# Minibinder substitutions against a NifU N-terminal domain

This site on the NIF system FeS cluster assembly NifU N-terminal domain-containing protein mixes aromatic and aliphatic side chains with glycine-containing loops and nearby acidic groups. A binder has to cover the nonpolar surface while compensating for the water it strips from polar atoms. All structures and binding effects described here were inferred by computation, and none was measured.

Target sequence: MFSETVIEYAYNPRNMGELSDADGVGKITGSCGDTVQIQIRVEDERISESRFMTDGCGTSIACGSMLTEMITDKTIDEALAITSEDLLRSLGGLPEENVHCTVLAVDVLREAIADYRELRSNKQT

Starting minibinder, 86 residues: RPSLLEPEALREALKRAREQIKNLDISDEERRELEEKTDELIENLTFEDIMEGKALAMLEEDEDGNPIIVVSVRHGGKVFEFILRQ

Predicted complex (target, then binder):
């Protein structure tokens, strides 16, 4: 059974789309076949904007919506501290067979942050 | 702002998408399988099918701001998209 929060965030997505000038991008196709992409824009070590895309399911849409909302205006370190369990709790829980969507979304975020850090490190050396 | 269609609206969108399967550039066998899957979804559509990604439809806008519905059907590890215009 899906929570009211999951239903709301799936049917009324937040931050779904693309950033034309993203500072970092993560994109992973999970073992389930779902692909999730997260793009971030970083200003003063804070995530000023983020967008996500997915070709997956309503659950993946809810995960992307909640996670991108949670990271807005967070520092990079604060965003890295978010766990899949934090996301799951913010969504109000998921059926066991859908919990992997939270892991995938968090992994994509961490990839986007790693991408940002690599690009920034190359420019500052 | 994209939004998901609820099961009853998705069912109607799937009926329209079903009519477009003949136009896909796919093998006769894959076409038949997709037609069968889509017919099953139309008949037995559940909320769980949407949340698990077997089928979904998004209300979106085209480049000119006109409303469109993008229908997705997952079959055989592939996602088939259909654009429904007014």
């Amino acid at each position: 059974m899906f929570s009211e929060t999951v239903i709301e965030y799936a049917y009324n997505p937040r931050n779904m789309g693309e950033l034309s000038d993203a500072d970092g991008v993560g994109k992973i196709t999970g073992s389930c076949g779902d692909t999730v992409q997260i793009q971030i824009r970083v200003e003063d070590e804070r995530i000023s904007e983020s967008r996500f895309m997915t070709d997956g399911c309503g659950t993946s849409i809810a995960c992307g919506s909640m996670l991108t909302e949670m990271i807005t205006d967070k520092t990079i370190d604060e965003a890295l501290a978010i766990t899949s369990e934090d996301l799951l709790r913010s969504l109000g829980g998921l059926p066991e067979e859908n919990v992997h969507c939270t892991v995938l979304a968090v992994d994509v975020l961490r990839e986007a942050i790693a991408d940002y850090r690599e690009l920034r490190s190359n420019k500052q050396t | 702002r994209p939004s998901l269609l609820e099961p009853e609206a998705l069912r109607e969108a799937l009926k329209r998408a079903r009519e477009q399967i003949k136009n896909l550039d796919i093998s006769d066998e894959e076409r038949r399988e997709l037609e069968e899957k889509t017919d099953e979804l139309i008949e037995n559509l559940t909320f769980e099918d949407i949340m698990e990604g077997k089928a979904l439809a998004m209300l979106e806008e085209d480049e000119d701001g006109n409303p469109i519905i993008v229908v997705s059907v997952r079959h055989g590890g592939k996602v088939f998209e259909f654009i429904l215009r007014q």

Each design was made from, and compared with, the best one up to that point, called the reference.

## Design 1: M51Q

M51Q, in binder helix 3, was predicted to weaken binding greatly. The methionine had rested against target F2, A10 and G58, with its backbone hydrogen-bonded to T59. The variant could not be placed reliably, perhaps because a polar amide suited these nonpolar surroundings poorly.

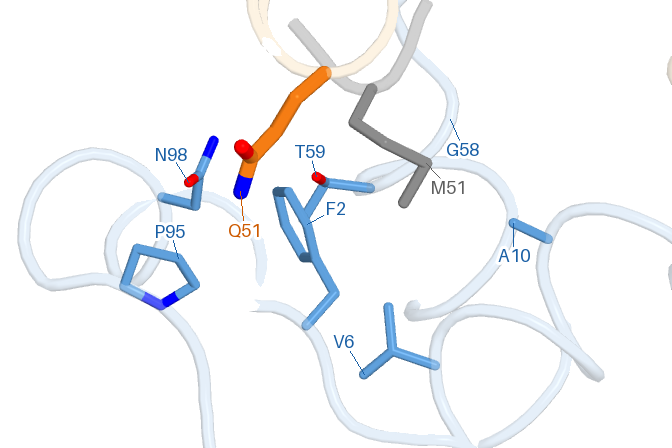
M51Q overlaid on the earlier pose near target F2, A10, G58 and T59, with the old side chain gray, the new one orange and target residues blue. Throughout, dashed lines are the polar contacts of just the one model drawn; the text follows the consensus of the predictions, so the two can differ.

## Design 2: E52N

With E52N, also in helix 3, predicted affinity rose sharply, and this design became the reference. Glutamate had sat near the like charge of target E97, whereas asparagine hydrogen-bonded to target N98. Relief of repulsion and the new bond probably both contributed.

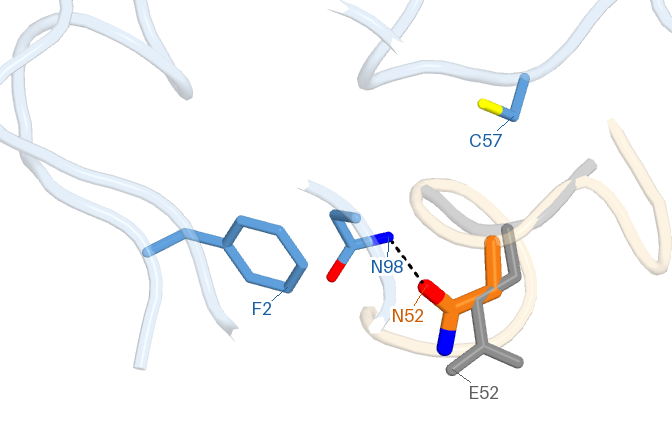
E52N beside target F2, C57 and N98.

## Design 3: M51V

The calculation strongly disfavored M51V. No dependable binding arrangement emerged. Valine is nonpolar but short and branched near the backbone, so it probably could not fill the space methionine had occupied among target F2, A10 and G58.

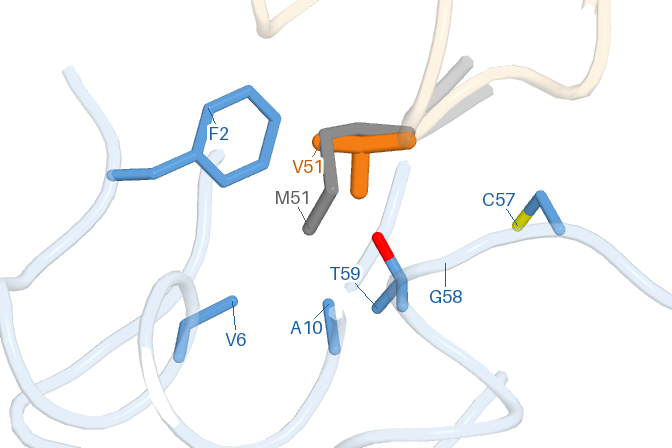
M51V with target F2, A10, G58 and T59.

## Design 4: P7V

P7V, in helix 1, was predicted to be helpful and was carried forward. Proline had grazed target Y11, and valine made no lasting target contact. However, binder L4 gained a backbone hydrogen bond with target Y11, suggesting that removing the rigid ring let the preceding loop settle differently.

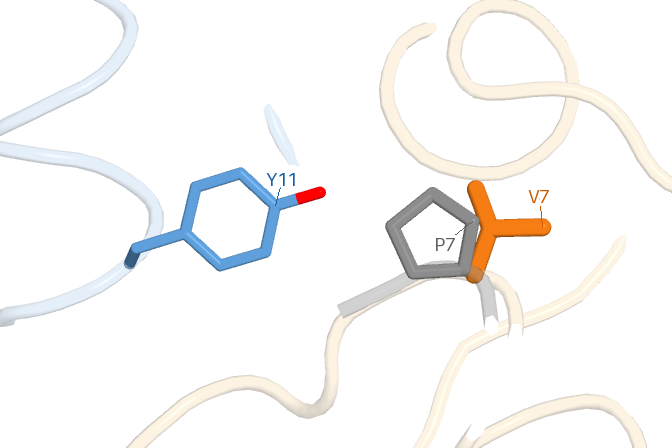
P7V near target Y11.

## Design 5: P2M and L45V

The loop substitutions P2M and L45V came out ahead in the prediction, and both entered the reference. Methionine kept proline's contact with target M16 and also reached target M53. Binder position 45 had no persistent target contact before or after. Wider nonpolar coverage was a plausible cause, although the substitutions were not tested separately.

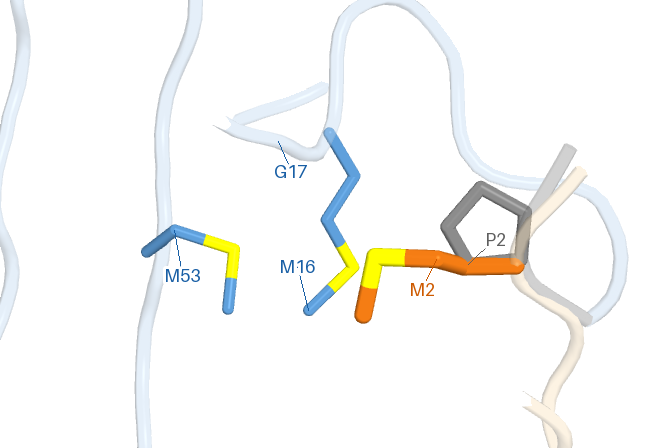
P2M with target M16, G17 and M53.

## Design 6: M2P and M58Q

Predicted affinity fell steeply with M2P and M58Q. Restoring proline gave up target M53, and binder L4 lost its backbone bond to target Y11. In strand 1, methionine had lain against target M16, while glutamine only skimmed M16, T54 and I61. Either substitution could have loosened the cover over this patch.

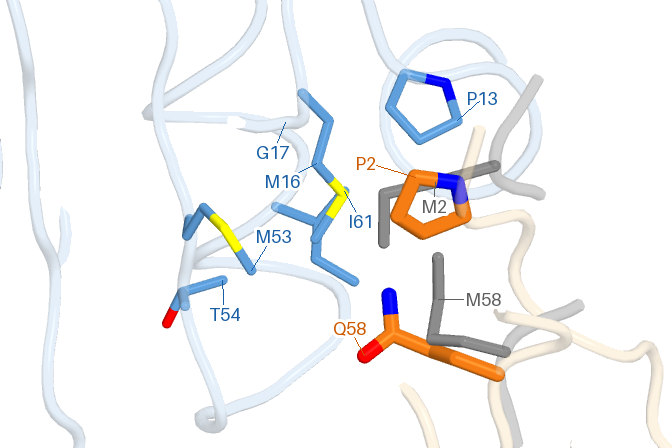
M2P and M58Q around target M16, M53, T54 and I61.

## Design 7: L5V and M51F

Together, L5V and M51F were predicted to be very harmful. Binder loop position 5 stayed in marginal contact with target Y11. Phenylalanine added target V6, I7 and Y11 to methionine's contacts, but the backbone-to-backbone bond with T59 disappeared, and binder L4 left target I61. The ring may have touched more surface at the cost of fit, though its effect was not isolated.

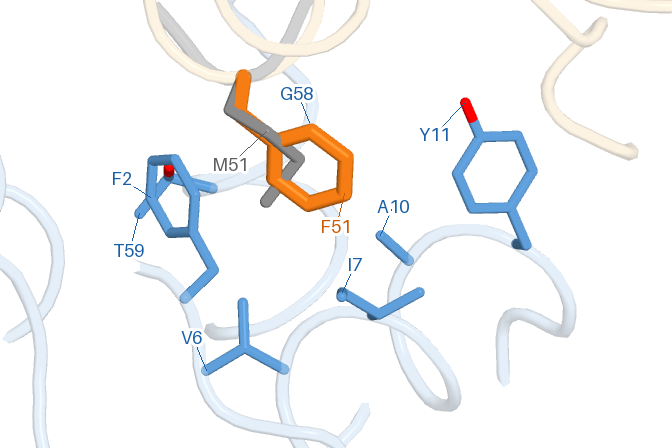
M51F among target F2, V6, I7, A10, Y11, G58 and T59.

## Design 8: L10A and R11E

L10A and R11E, in helix 1, came out far behind in the prediction. Neither position engaged the target steadily, before or after. Binder L4 lost its bond to target Y11 and its contact with I61, while binder M58 reached that isoleucine and binder R74 bonded to the backbone of target D55. These shifts suggested an indirect effect but did not explain its size.

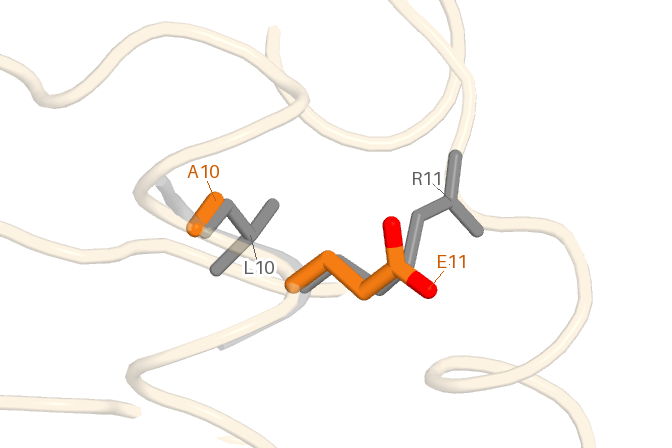
L10A and R11E, with no target residue close enough to draw.

## Design 9: S3N and L56F

S3N with L56F was predicted to weaken binding substantially. In the binder's N-terminal loop, serine had brushed target Y11 and P13, and asparagine hydrogen-bonded to the Y11 backbone. In strand 1, phenylalanine met target G56, whereas leucine had met C57. The ring may have fitted this target loop poorly, but either substitution could have been responsible.

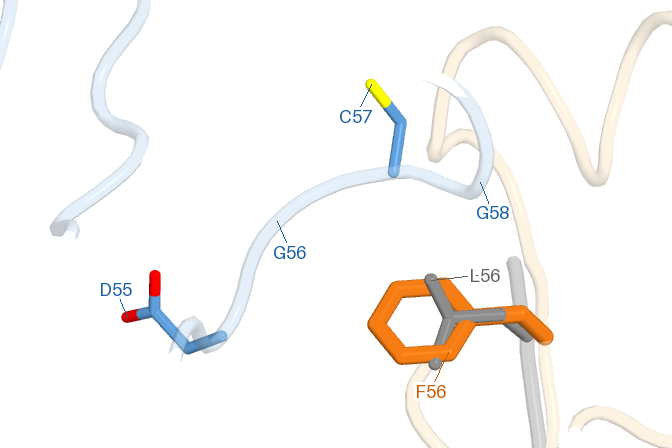
L56F beside target D55, G56, C57 and G58.

## Design 10: M2Y and L4V

M2Y with L4V was predicted to strengthen binding, giving a new reference. Tyrosine retained target M16 and M53 and added G17, plausibly because a flat ring can lie close to glycine. Valine kept target A10, Y11 and the backbone bond, but not I61, and binder L56 drew back from target C57. The gain belonged to the pair, despite those losses.

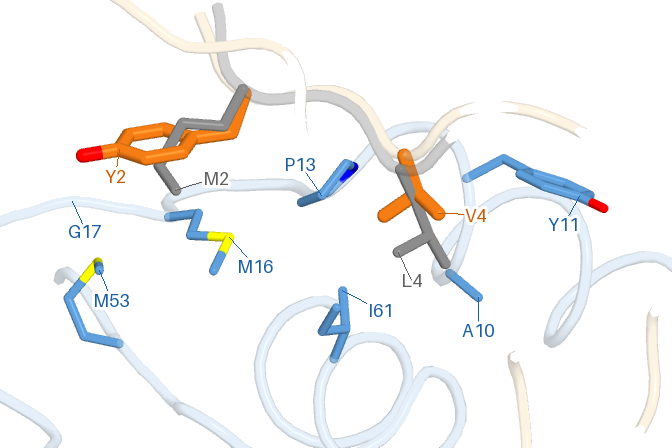
M2Y and L4V with target A10, Y11, M16, G17, M53 and I61.

## Design 11: R74E

R74E, in strand 2, was predicted to be harmless but offered no gain, so the reference kept arginine. The salt bridge with target D34 vanished, and glutamate found no steady partner. That bridge apparently contributed little, as often happens when water competes for charged groups.

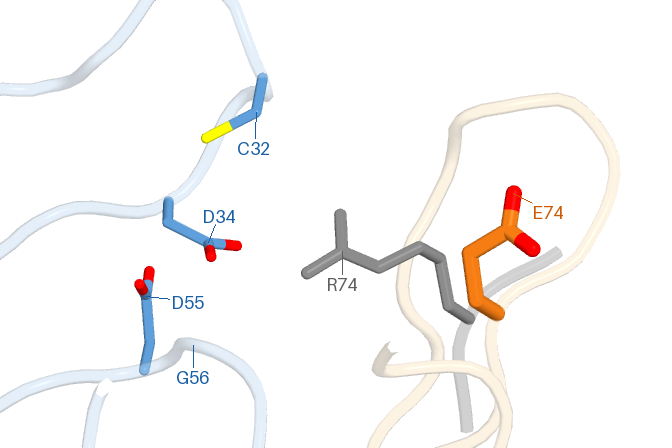
R74E near target C32, D34, D55 and G56.

## Design 12: F47E and L56F

The pair F47E and L56F was heavily disfavored by the calculation. In helix 3, F47 had covered target F2, I7 and Y11, while glutamate retained only I7. Binder F56 met target G56, C57 and I61 more fully than leucine had. Elsewhere, binder E48 approached the like charge of target E97, and binder Y2 and M51 lost packing against target G17 and T59, respectively. Replacing aromatic cover with a charge was a likely cost, inseparable here from L56F.

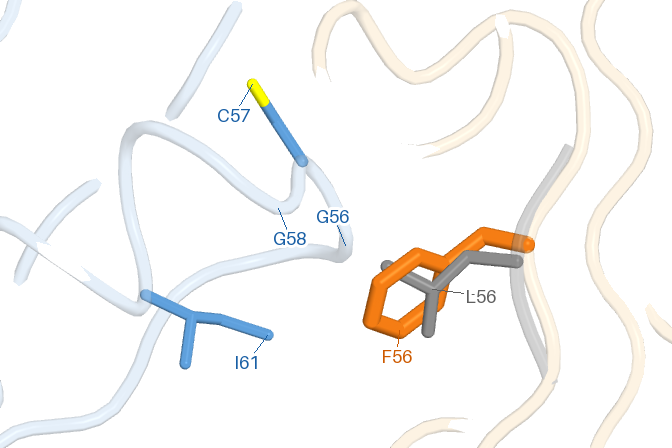
L56F with target G56, C57, G58 and I61.

## Design 13: I50D and G53V

I50D and G53V made predicted affinity fall sharply. Binder I50, in helix 3, had shared a backbone hydrogen bond with target G58, and binder G53, in a loop, had lightly touched target C57. The variant's placement was uncertain, leaving added charge and lost glycine flexibility as possible causes.

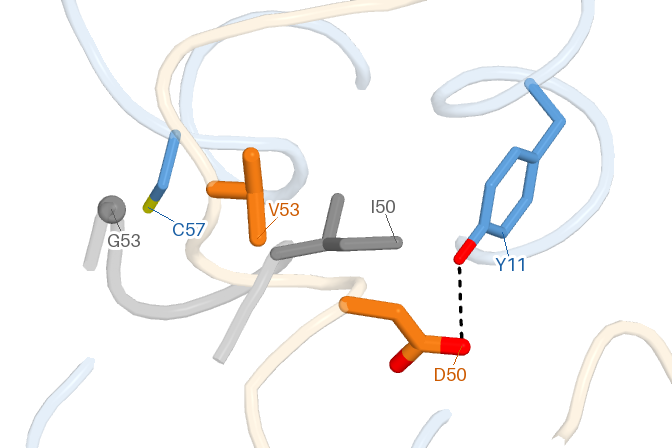
I50D and G53V near target Y11 and C57.

## Design 14: I50N

On its own, I50N was predicted to be very harmful. Asparagine preserved the backbone bond to target G58 and added a hydrogen bond to Y11, while binder R74 bonded to the target D55 backbone. However, binder V4 and M51 lost packing against target A10 and T59, respectively. Isoleucine's nonpolar bulk may have supported the surrounding interface.

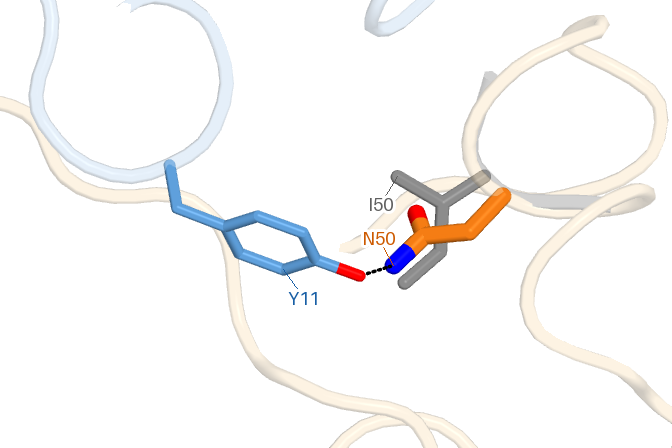
I50N beside target Y11.

## Design 15: G53F and R74V

Combining G53F with R74V left the design far behind in the prediction. It had no reliable pose in which to follow the earlier contacts with target C57 and D34. Since R74E had removed the salt bridge without a predicted penalty, suspicion fell on the bulk replacing glycine, though R74V could have contributed.

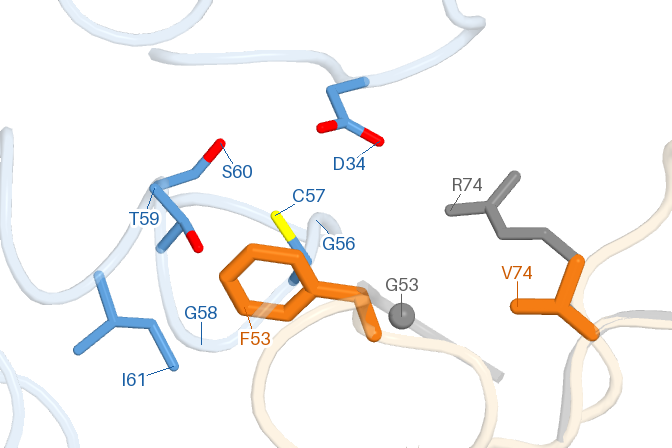
G53F and R74V overlaid on the earlier pose, near target D34, G56, C57 and G58.

## Design 16: Y2F

Y2F left predicted affinity essentially unchanged and was not adopted. Both rings lay against target M16, G17 and M53, suggesting that the tyrosine hydroxyl was dispensable.

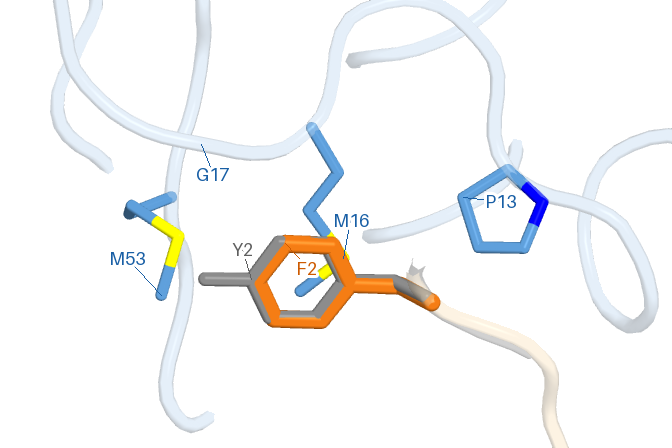
Y2F with target P13, M16, G17 and M53.

## Design 17: V4I

V4I was predicted to weaken binding. Isoleucine kept valine's contacts with target A10 and Y11, including the backbone bond, so the contacts did not explain the decline.

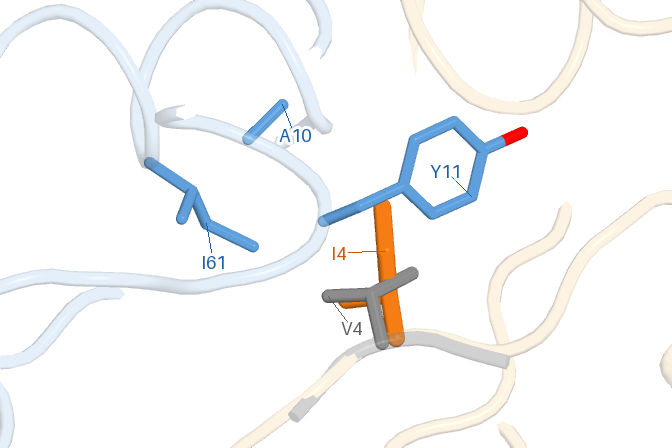
V4I beside target A10, Y11 and I61.

## Design 18: M51V

Tried on the current reference, M51V was again strongly disfavored by the calculation. This time the backbone bonds to target T59 survived, but valine rested only against target F2, where methionine had also reached A10, G58 and T59. This supported the inference that side-chain reach mattered here.

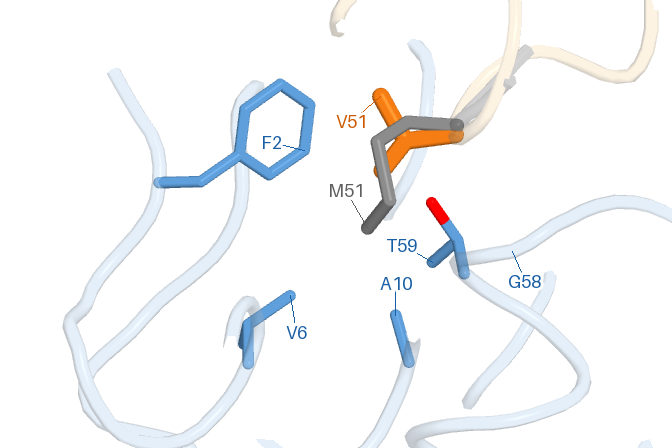
M51V among target F2, V6, A10, G58 and T59.

## Design 19: V4W

Predicted affinity dropped steeply with V4W. Valine had fitted against target A10 and Y11, whereas the variant found no convincing placement. The large indole may have crowded the binder loop away from its backbone bond with target Y11.

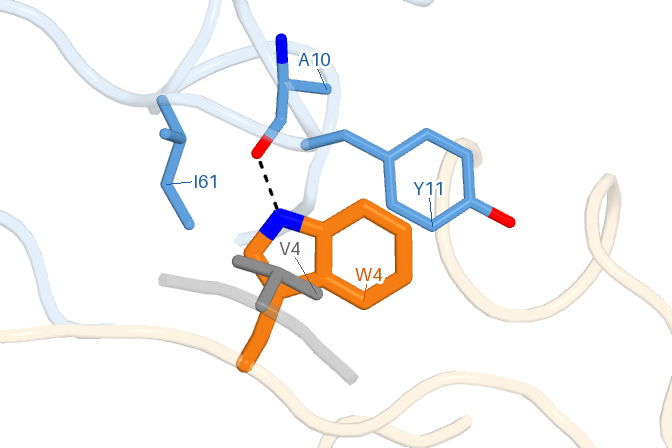
V4W near target A10, Y11 and I61.

## The combination of P2Y, L4V, P7V, L45V and E52N

Design 10 was the best overall. It had a confidently modelled interface and came out far ahead of the start in the prediction.

Final sequence: RYSVLEVEALREALKRAREQIKNLDISDEERRELEEKTDELIENVTFEDIMNGKALAMLEEDEDGNPIIVVSVRHGGKVFEFILRQ

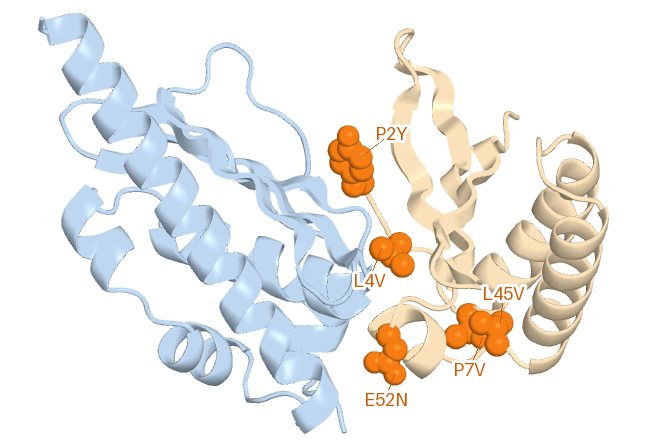
The final complex, with the target pale blue, the binder pale orange and side chains that differ from the start as orange spheres.

In binder helix 3, the predictions favored a long, flexible, nonpolar M51 against target F2, A10, G58 and T59, with backbone hydrogen bonds from binder positions 50 and 51 to target G58 and T59. They preferred isoleucine to a polar residue at 50, and neutral asparagine to glutamate at 52, near target E97 and N98. Binder F47 supplied aromatic cover for target F2, I7 and Y11.

In the binder's N-terminal loop, they favored an aromatic ring at 2 over target M16, G17 and M53, together with a compact valine at 4, backbone-bonded to target Y11. Valine was preferred to proline at binder position 7, while the salt bridge from binder R74 appeared optional.

The calculations argued against enlarging binder V4, shortening M51, or making I50 or M51 polar. They also supported keeping binder F47, G53, L56, M58, L10 and R11, and avoiding a ring at 51, although that evidence came only from paired substitutions.